Target, a DUF4397 domain-containing protein from Eubacteriales: MSPSRKNNIVSPTTYFVDHTTMALGNMVTGFYDGNVPVPLIYPPQYNAIVMAEDMPYENVKVDYFDNQLVSSDNTLKLNIAPSTEIILENDQTFTQNPSNRYLIVIYGPTTRSIPAQTVPYKIIVMC

Starting design, a 64-residue minibinder: QSARRLTRAQFKSLPAEPRSFSGGRIVSIRGRLLSVRRVADNRLDFVLEDPNGRIVRASLRVEQ

Co-folded model of the target and the binder:
């Protein structure tokens, strides 16, 4: 936290999942547990677990990934490479198998298959 | 503009109540970011405008 160390009083800027700032006016995506009921109020309010700014050439997927690293909605399969950064939410390196876990996945190109396959840039393991 | 970075560590370091993922389903919402406020010491409140111009709020638990 560079501009304010005491609190997180709203500034004219925003926060990023990648340790970068979110800009007002930009498109962002929030991820939440779809099994939690949303109160029937306006504006609707969601308890987000991840917030991310939409970036060119970069995608964020938050989901459970099974034993074969396939997302629970069967849209994405991960092919881990030596270049893939795998960390915990506290930025510590994660050295165990990331399968069978809820993951935050940051990736670029995919194949055109179902599921689409990607070599992700980064995997953040949610505990 | 500059802002406090939001780190993924915040999801791991909040042990007061475990997260609950029934059925393994994670859902997303997208919108244009209109504002971000810190509320209480441990939450950020986001206000978004969806593609239809409707307001959506998202609250995210954070550290500090």
């Amino acid at each position: 936290m560079s501009p304010s160390r005491k609190n997180n009083i709203v500034s004219p800027t925003t926060y990023f999942v990648d340790h970068t700032t979110m800009a007002l006016g930009n498109m962002v995506t929030g991820f939440y547990d779809g099994n939690v009921p949303v109160p029937l109020i306006y504006p609707p309010q969601y308890n987000a677990i991840v917030m991310a700014e939409d970036m060119p050439y970069e995608n964020v997927k938050v989901d459970y990934f099974d034993n074969q690293l396939v997302s629970s909605d069967n849209t994405l399969k991960l092919n881990i490479a030596p270049s893939t950064e795998i960390i915990l939410e506290n930025d510590q390196t994660f050295t165990q198998n990331p399968s069978n876990r809820y993951l935050i996945v940051i990736y670029g190109p995919t194949t055109r298959s179902i599921p689409a396959q990607t070599v992700p840039y980064k995997i953040i393991v949610m505990c | 503009q500059s802002a406090r970075r939001l780190t993924r560590a915040q999801f791991k370091s909040l042990p007061a109540e475990p997260r609950s993922f029934s059925g393994g389903r994670i859902v997303s919402i997208r919108g244009r970011l209109l504002s971000v406020r810190r509320v209480a010491d441990n939450r950020l409140d986001f206000v978004l405008e969806d593609p239809n111009g409707r307001i959506v709020r998202a609250s995210l638990r954070v550290e500090q």

The site centres on exposed strand edges of the target. The binder's first strand pairs with target G25 to Y32, and its third with target P44 to A48. Around them lie hydrophobic target residues such as F16, M22, V28, M51 and Y102. All structures and outcomes here come from a prediction model, so real binding may differ.

## Trial 1: R5H and G31L

With R5H and G31L, the design ranks far lower than the parent sequence, which is the best design so far. Loop residue 5 still touches target H19, and strand residue 31 keeps its backbone hydrogen bond to target V28. However, the binder moves, and its L33 and L48 lose contact with V28. Leucine may crowd a spot where glycine fits.

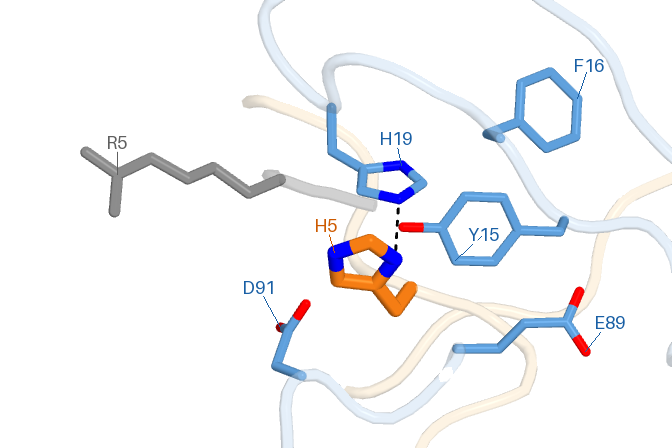
R5H near target F16, H19 and E89, with the old binder overlaid on the new pose (old side chain gray, new orange, target blue). In every panel, a dashed line is a polar contact in that particular model; some don't hold up in repeat predictions, and the text doesn't count them.

## Trial 2: R30A and G31L

Pairing R30A with G31L gives a much poorer predicted binder. Alanine gives up the salt bridge to target D54, while L31 now leans on target V28 and binder L33 again loses it. Two large drops sharing G31L point to the leucine, though it is never tried alone.

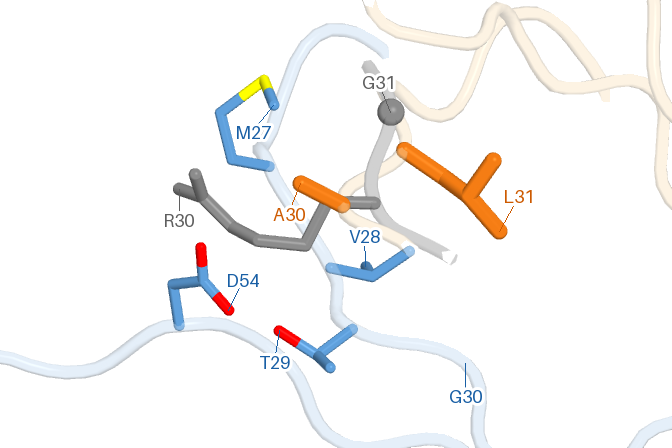
R30A and G31L beside target M27, V28 and D54.

## Trial 3: R5K and L60M

R5K and L60M leave the ranking about level. K5 lets go of target H19. On the third strand, M60 keeps target M51 but loses A48 and I49, so those leucine contacts seem dispensable.

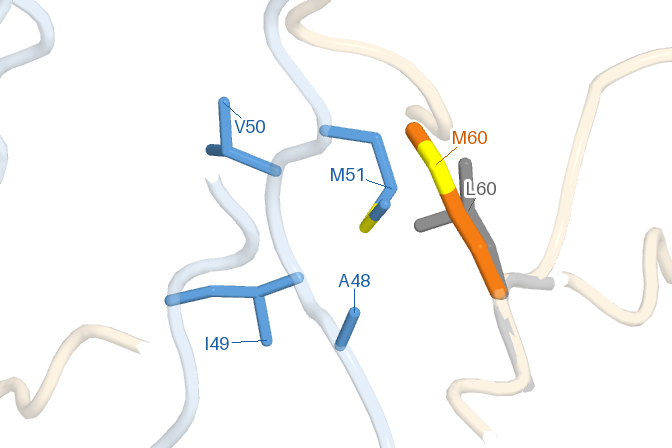
L60M near target A48, I49 and M51.

## Trial 4: L34E and R38A

After L34E and R38A, the modelled interface is much the same. Residue 34 only grazes target L24 either way. A38 loses the backbone pairing with target N8, suggesting that this end of the first strand contributes little.

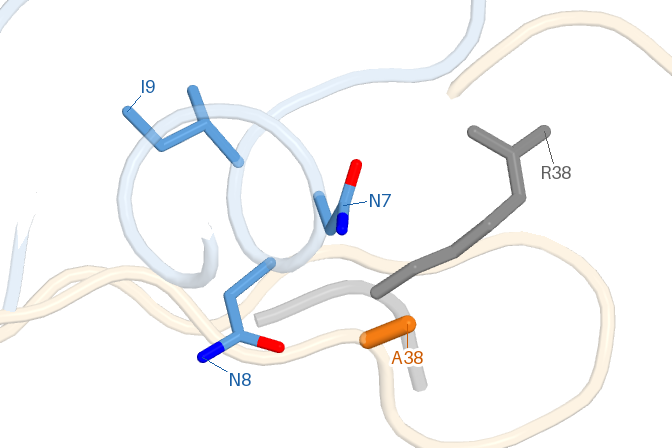
R38A beside target N7, N8 and I9.

## Trial 5: G24A and V27I

The modelled interface improves with G24A and V27I, and this design becomes the parent sequence. Where glycine hardly reached the target, A24 rests against target D33 and Y102 and hydrogen-bonds to Y102 through its backbone. Its loop neighbours G23 and R25 gain bonds to target N35 and D33. I27 repeats valine's contacts with target Y32 and G34. A better-seated loop is the likely explanation, although the substitutions are not separated.

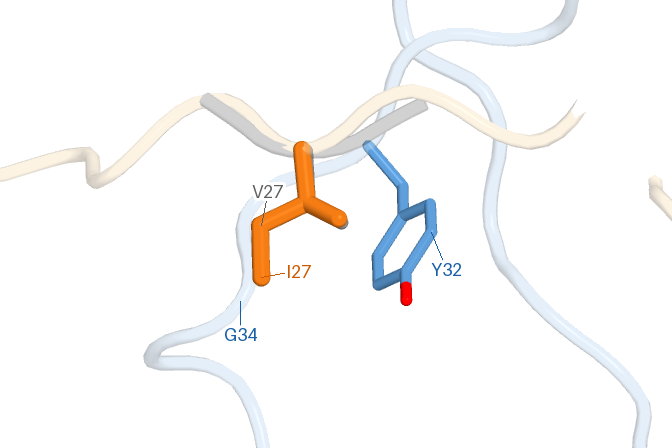
V27I against target Y32 and G34.

## Trial 6: F21M and L33V

The design carrying F21M and L33V is less likely to bind, by the model. In the loop, M21 retains the contacts with target Y102, M126 and C127. V33 keeps its strand pairing but no longer reaches target M22. Losing leucine's reach or phenylalanine's ring could account for the drop.

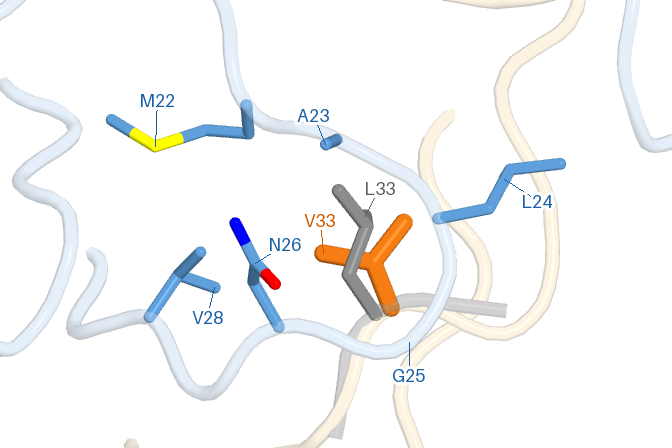
L33V among target M22, L24 and V28.

## Trial 7: A3V and Q64L

A3V and Q64L make no real difference to the ranking. V3 leaves target F16, and L64 has no lasting contact. Both sit at the binder's ends, where side chains are often free to move.

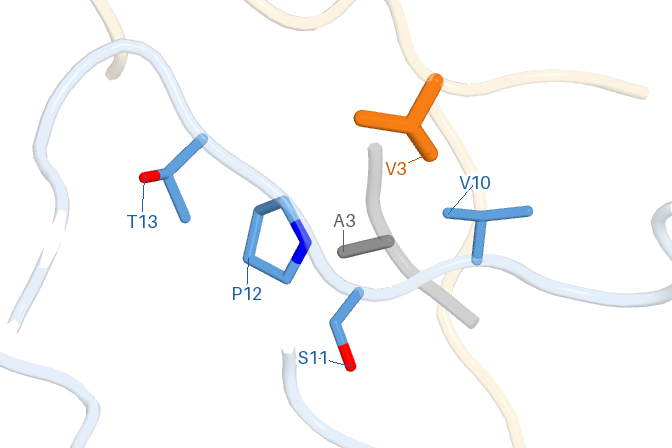
A3V near target V10 to T13, with the old binder overlaid on the new pose.

## Trial 8: S20I and E63I

With S20I and E63I, predicted binding holds steady. I20 settles against target I49, Y102 and M126, but binder F21 loses the latter two, so one hydrophobic side chain seems to displace another. I63 stays clear of the target.

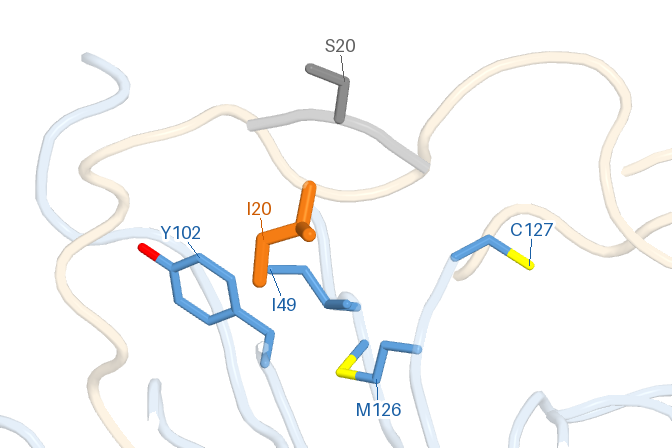
S20I by target I49, Y102 and M126, with the old binder overlaid on the new pose.

## Trial 9: I27S and R32F

Introducing I27S and R32F leaves the design ranked about where it was. S27 loses target G34 but still pairs with Y32, and F32 trades target G25 for M27. At these strand positions, the backbone probably matters more than the side chain.

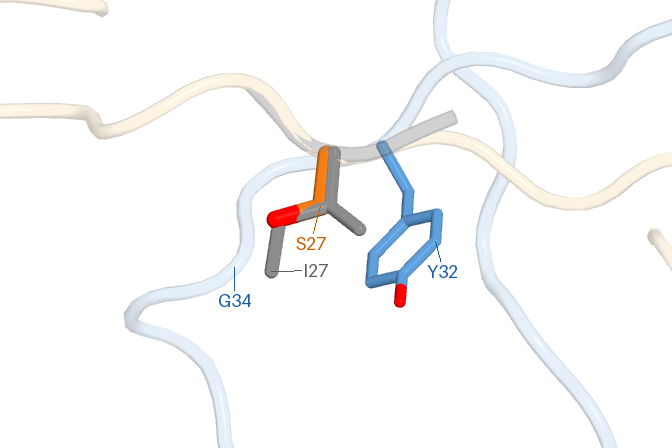
I27S beside target Y32 and G34.

## Trial 10: L33F and R54P

The modelled interface deteriorates sharply with L33F and R54P. F33 keeps leucine's contacts and adds target A23, though its bulk may push the binder out of place. P54 loses target Y42, and neighbouring binder I55 loses its backbone bond to that residue. Proline lacks an amide hydrogen and tends to distort strands, so either substitution could be responsible.

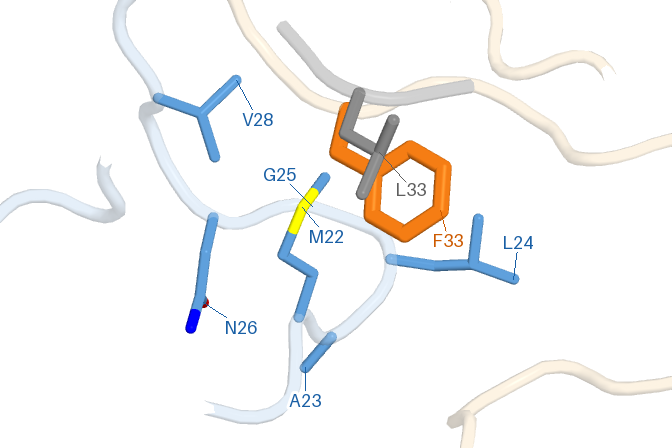
L33F among target M22, A23, L24 and V28.

## Trial 11: D45L and L60A

D45L and L60A yield a better predicted binder, which becomes the parent sequence. On the second strand, L45 reaches target Q45, where aspartate made no lasting contact. A60 keeps target T14 and exchanges M51 for F16. A smaller side chain may let the third strand lie closer to this target loop, but the gain belongs to the pair.

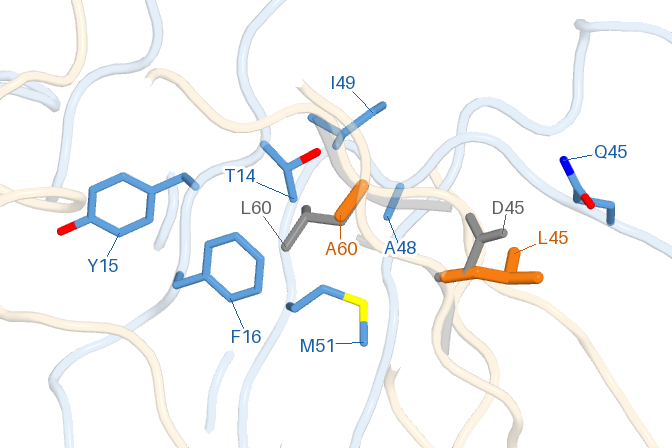
D45L and L60A with target T14, F16, Q45 and M51.

## Trial 12: E17V and A60F

With E17V and A60F, the design ranks lower. Loop residue 17 is off the target before and after. F60 lies along target A48 to M51 instead of T14 and F16, and binder R61 loses its backbone bonds to T14. The ring apparently gains side-chain contact at the expense of backbone pairing.

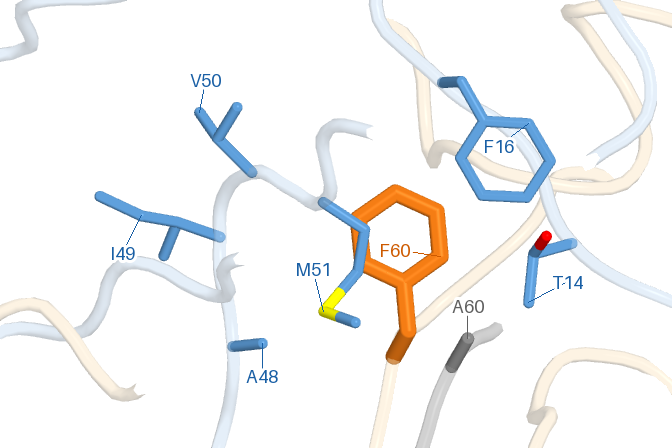
A60F with target T14, F16 and A48 to M51.

## Trial 13: L14A and N42D

The ranking hardly moves with L14A and N42D. Residue 14 only brushes target N90, and residue 42 stays off the target, so these loop positions have little to lose.

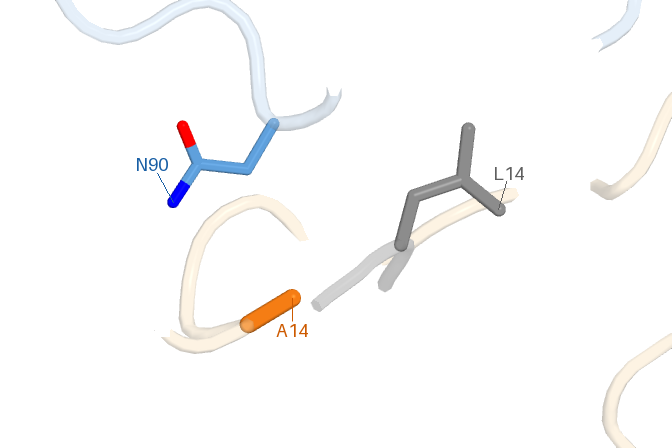
L14A near target N90, with the old binder overlaid on the new pose.

## Trial 14: P18G and I29V

P18G and I29V give a comparable predicted binder. G18 drops the contact with target C127, while V29, branched like isoleucine, preserves those with target G30, Y32 and Y46. Binder R25 loses its bonds to target D33 and G34 at no evident cost.

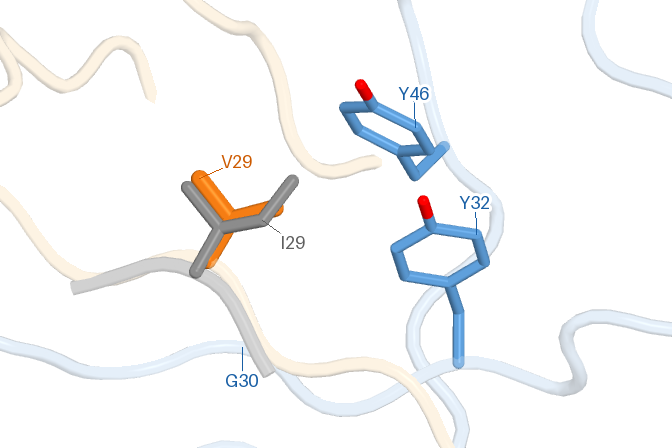
I29V against target G30, Y32 and Y46.

## Trial 15: L14A and E17K

Combining L14A with E17K leaves the modelled interface no better or worse. A14 gains a backbone bond to target T13, while binder R25 again lets go of target D33 and G34. K17 has no stable partner, which may be why reversing the charge matters little.

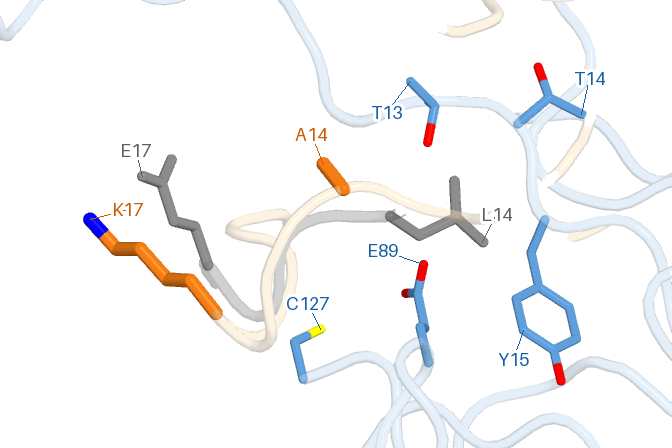
L14A and E17K near target T13, T14 and E89.

## Trial 16: E17K and I29V

E17K with I29V is about as likely to bind as the parent sequence, by the model. Here K17 hydrogen-bonds to the backbone of target N8, without a net benefit. V29 again holds target G30, Y32 and Y46.

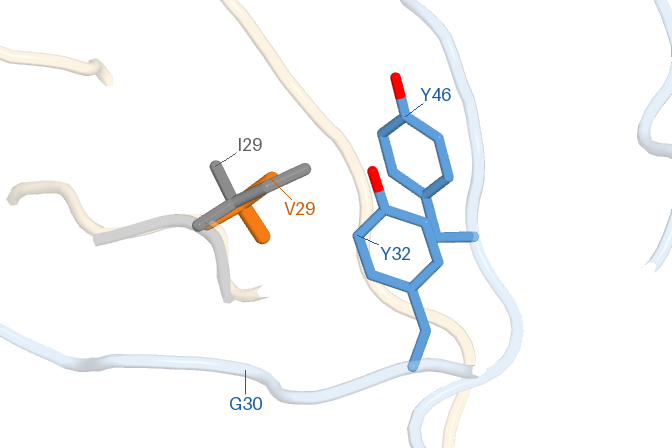
I29V beside target G30, Y32 and Y46.

## Trial 17: F11M and L14T

For F11M and L14T, the ranking is essentially unchanged. In the helix, M11 swaps target H19 for F16, T21 and M22, a largely nonpolar patch that should suit flexible methionine. T14 adds a backbone bond to target T13.

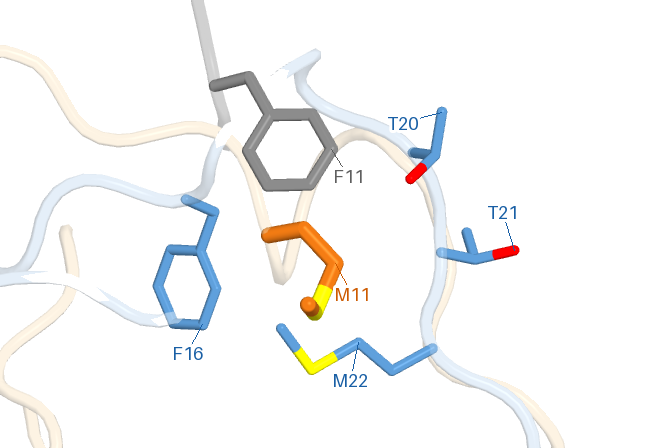
F11M near target F16, T21 and M22, with the old binder overlaid on the new pose.

## Trial 18: F11Y and G53A

F11Y and G53A make the design far less likely to bind, by the model. Y11 loses target H19, and third-strand residue 53 remains off the target. Binder R25 loses its bonds too, but that was tolerated earlier. The contacts do not explain so large a drop; an added hydroxyl or methyl group might disturb the binder's own fold.

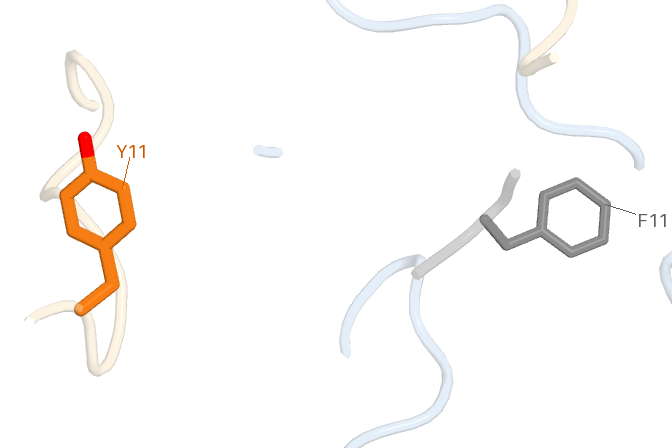
F11Y with the old binder overlaid on the new pose, and no target residue close enough to draw.

## What the target wants

The best design comes from trial 11. It carries G24A, V27I, D45L and L60A, ranks above the start and has a confidently predicted interface.

Final sequence: QSARRLTRAQFKSLPAEPRSFSGARIISIRGRLLSVRRVADNRLLFVLEDPNGRIVRASARVEQ

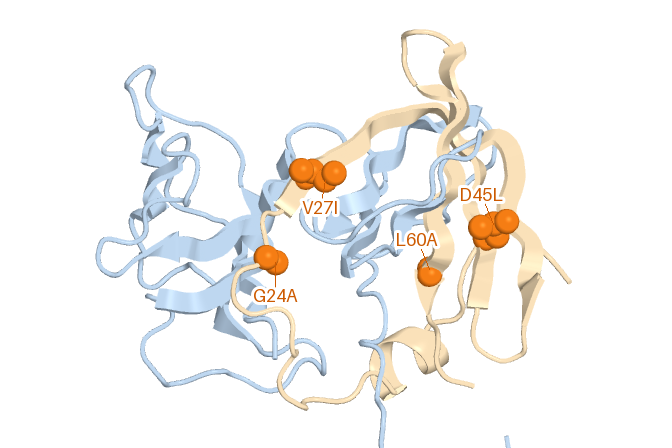
The whole final complex, with the target pale blue, the binder pale orange and side chains that differ from the start as orange spheres.

The predictions favor a binder that pairs backbone to backbone with the target, through binder residues 27 to 33 and 57 to 61. Hydrophobic side chains support that pairing: I26 against target F31 and Y102, isoleucine or valine at 29 against target Y32 and Y46, and L33 against target M22, L24 and V28. The best design also keeps F21 on target Y102 and the salt bridge from R30 to target D54.

Small residues are favored where the chains come close: alanine at 24, glycine at 31 and alanine at 60, the last alongside leucine at 45. The binder's ends and positions 14, 27, 32 and 42 appear tolerant.

Because every substitution comes with a partner, the cautions are inferences. The predictions argue against leucine at 31, phenylalanine at 60, valine or phenylalanine at 33, proline at 54, and F11Y combined with G53A.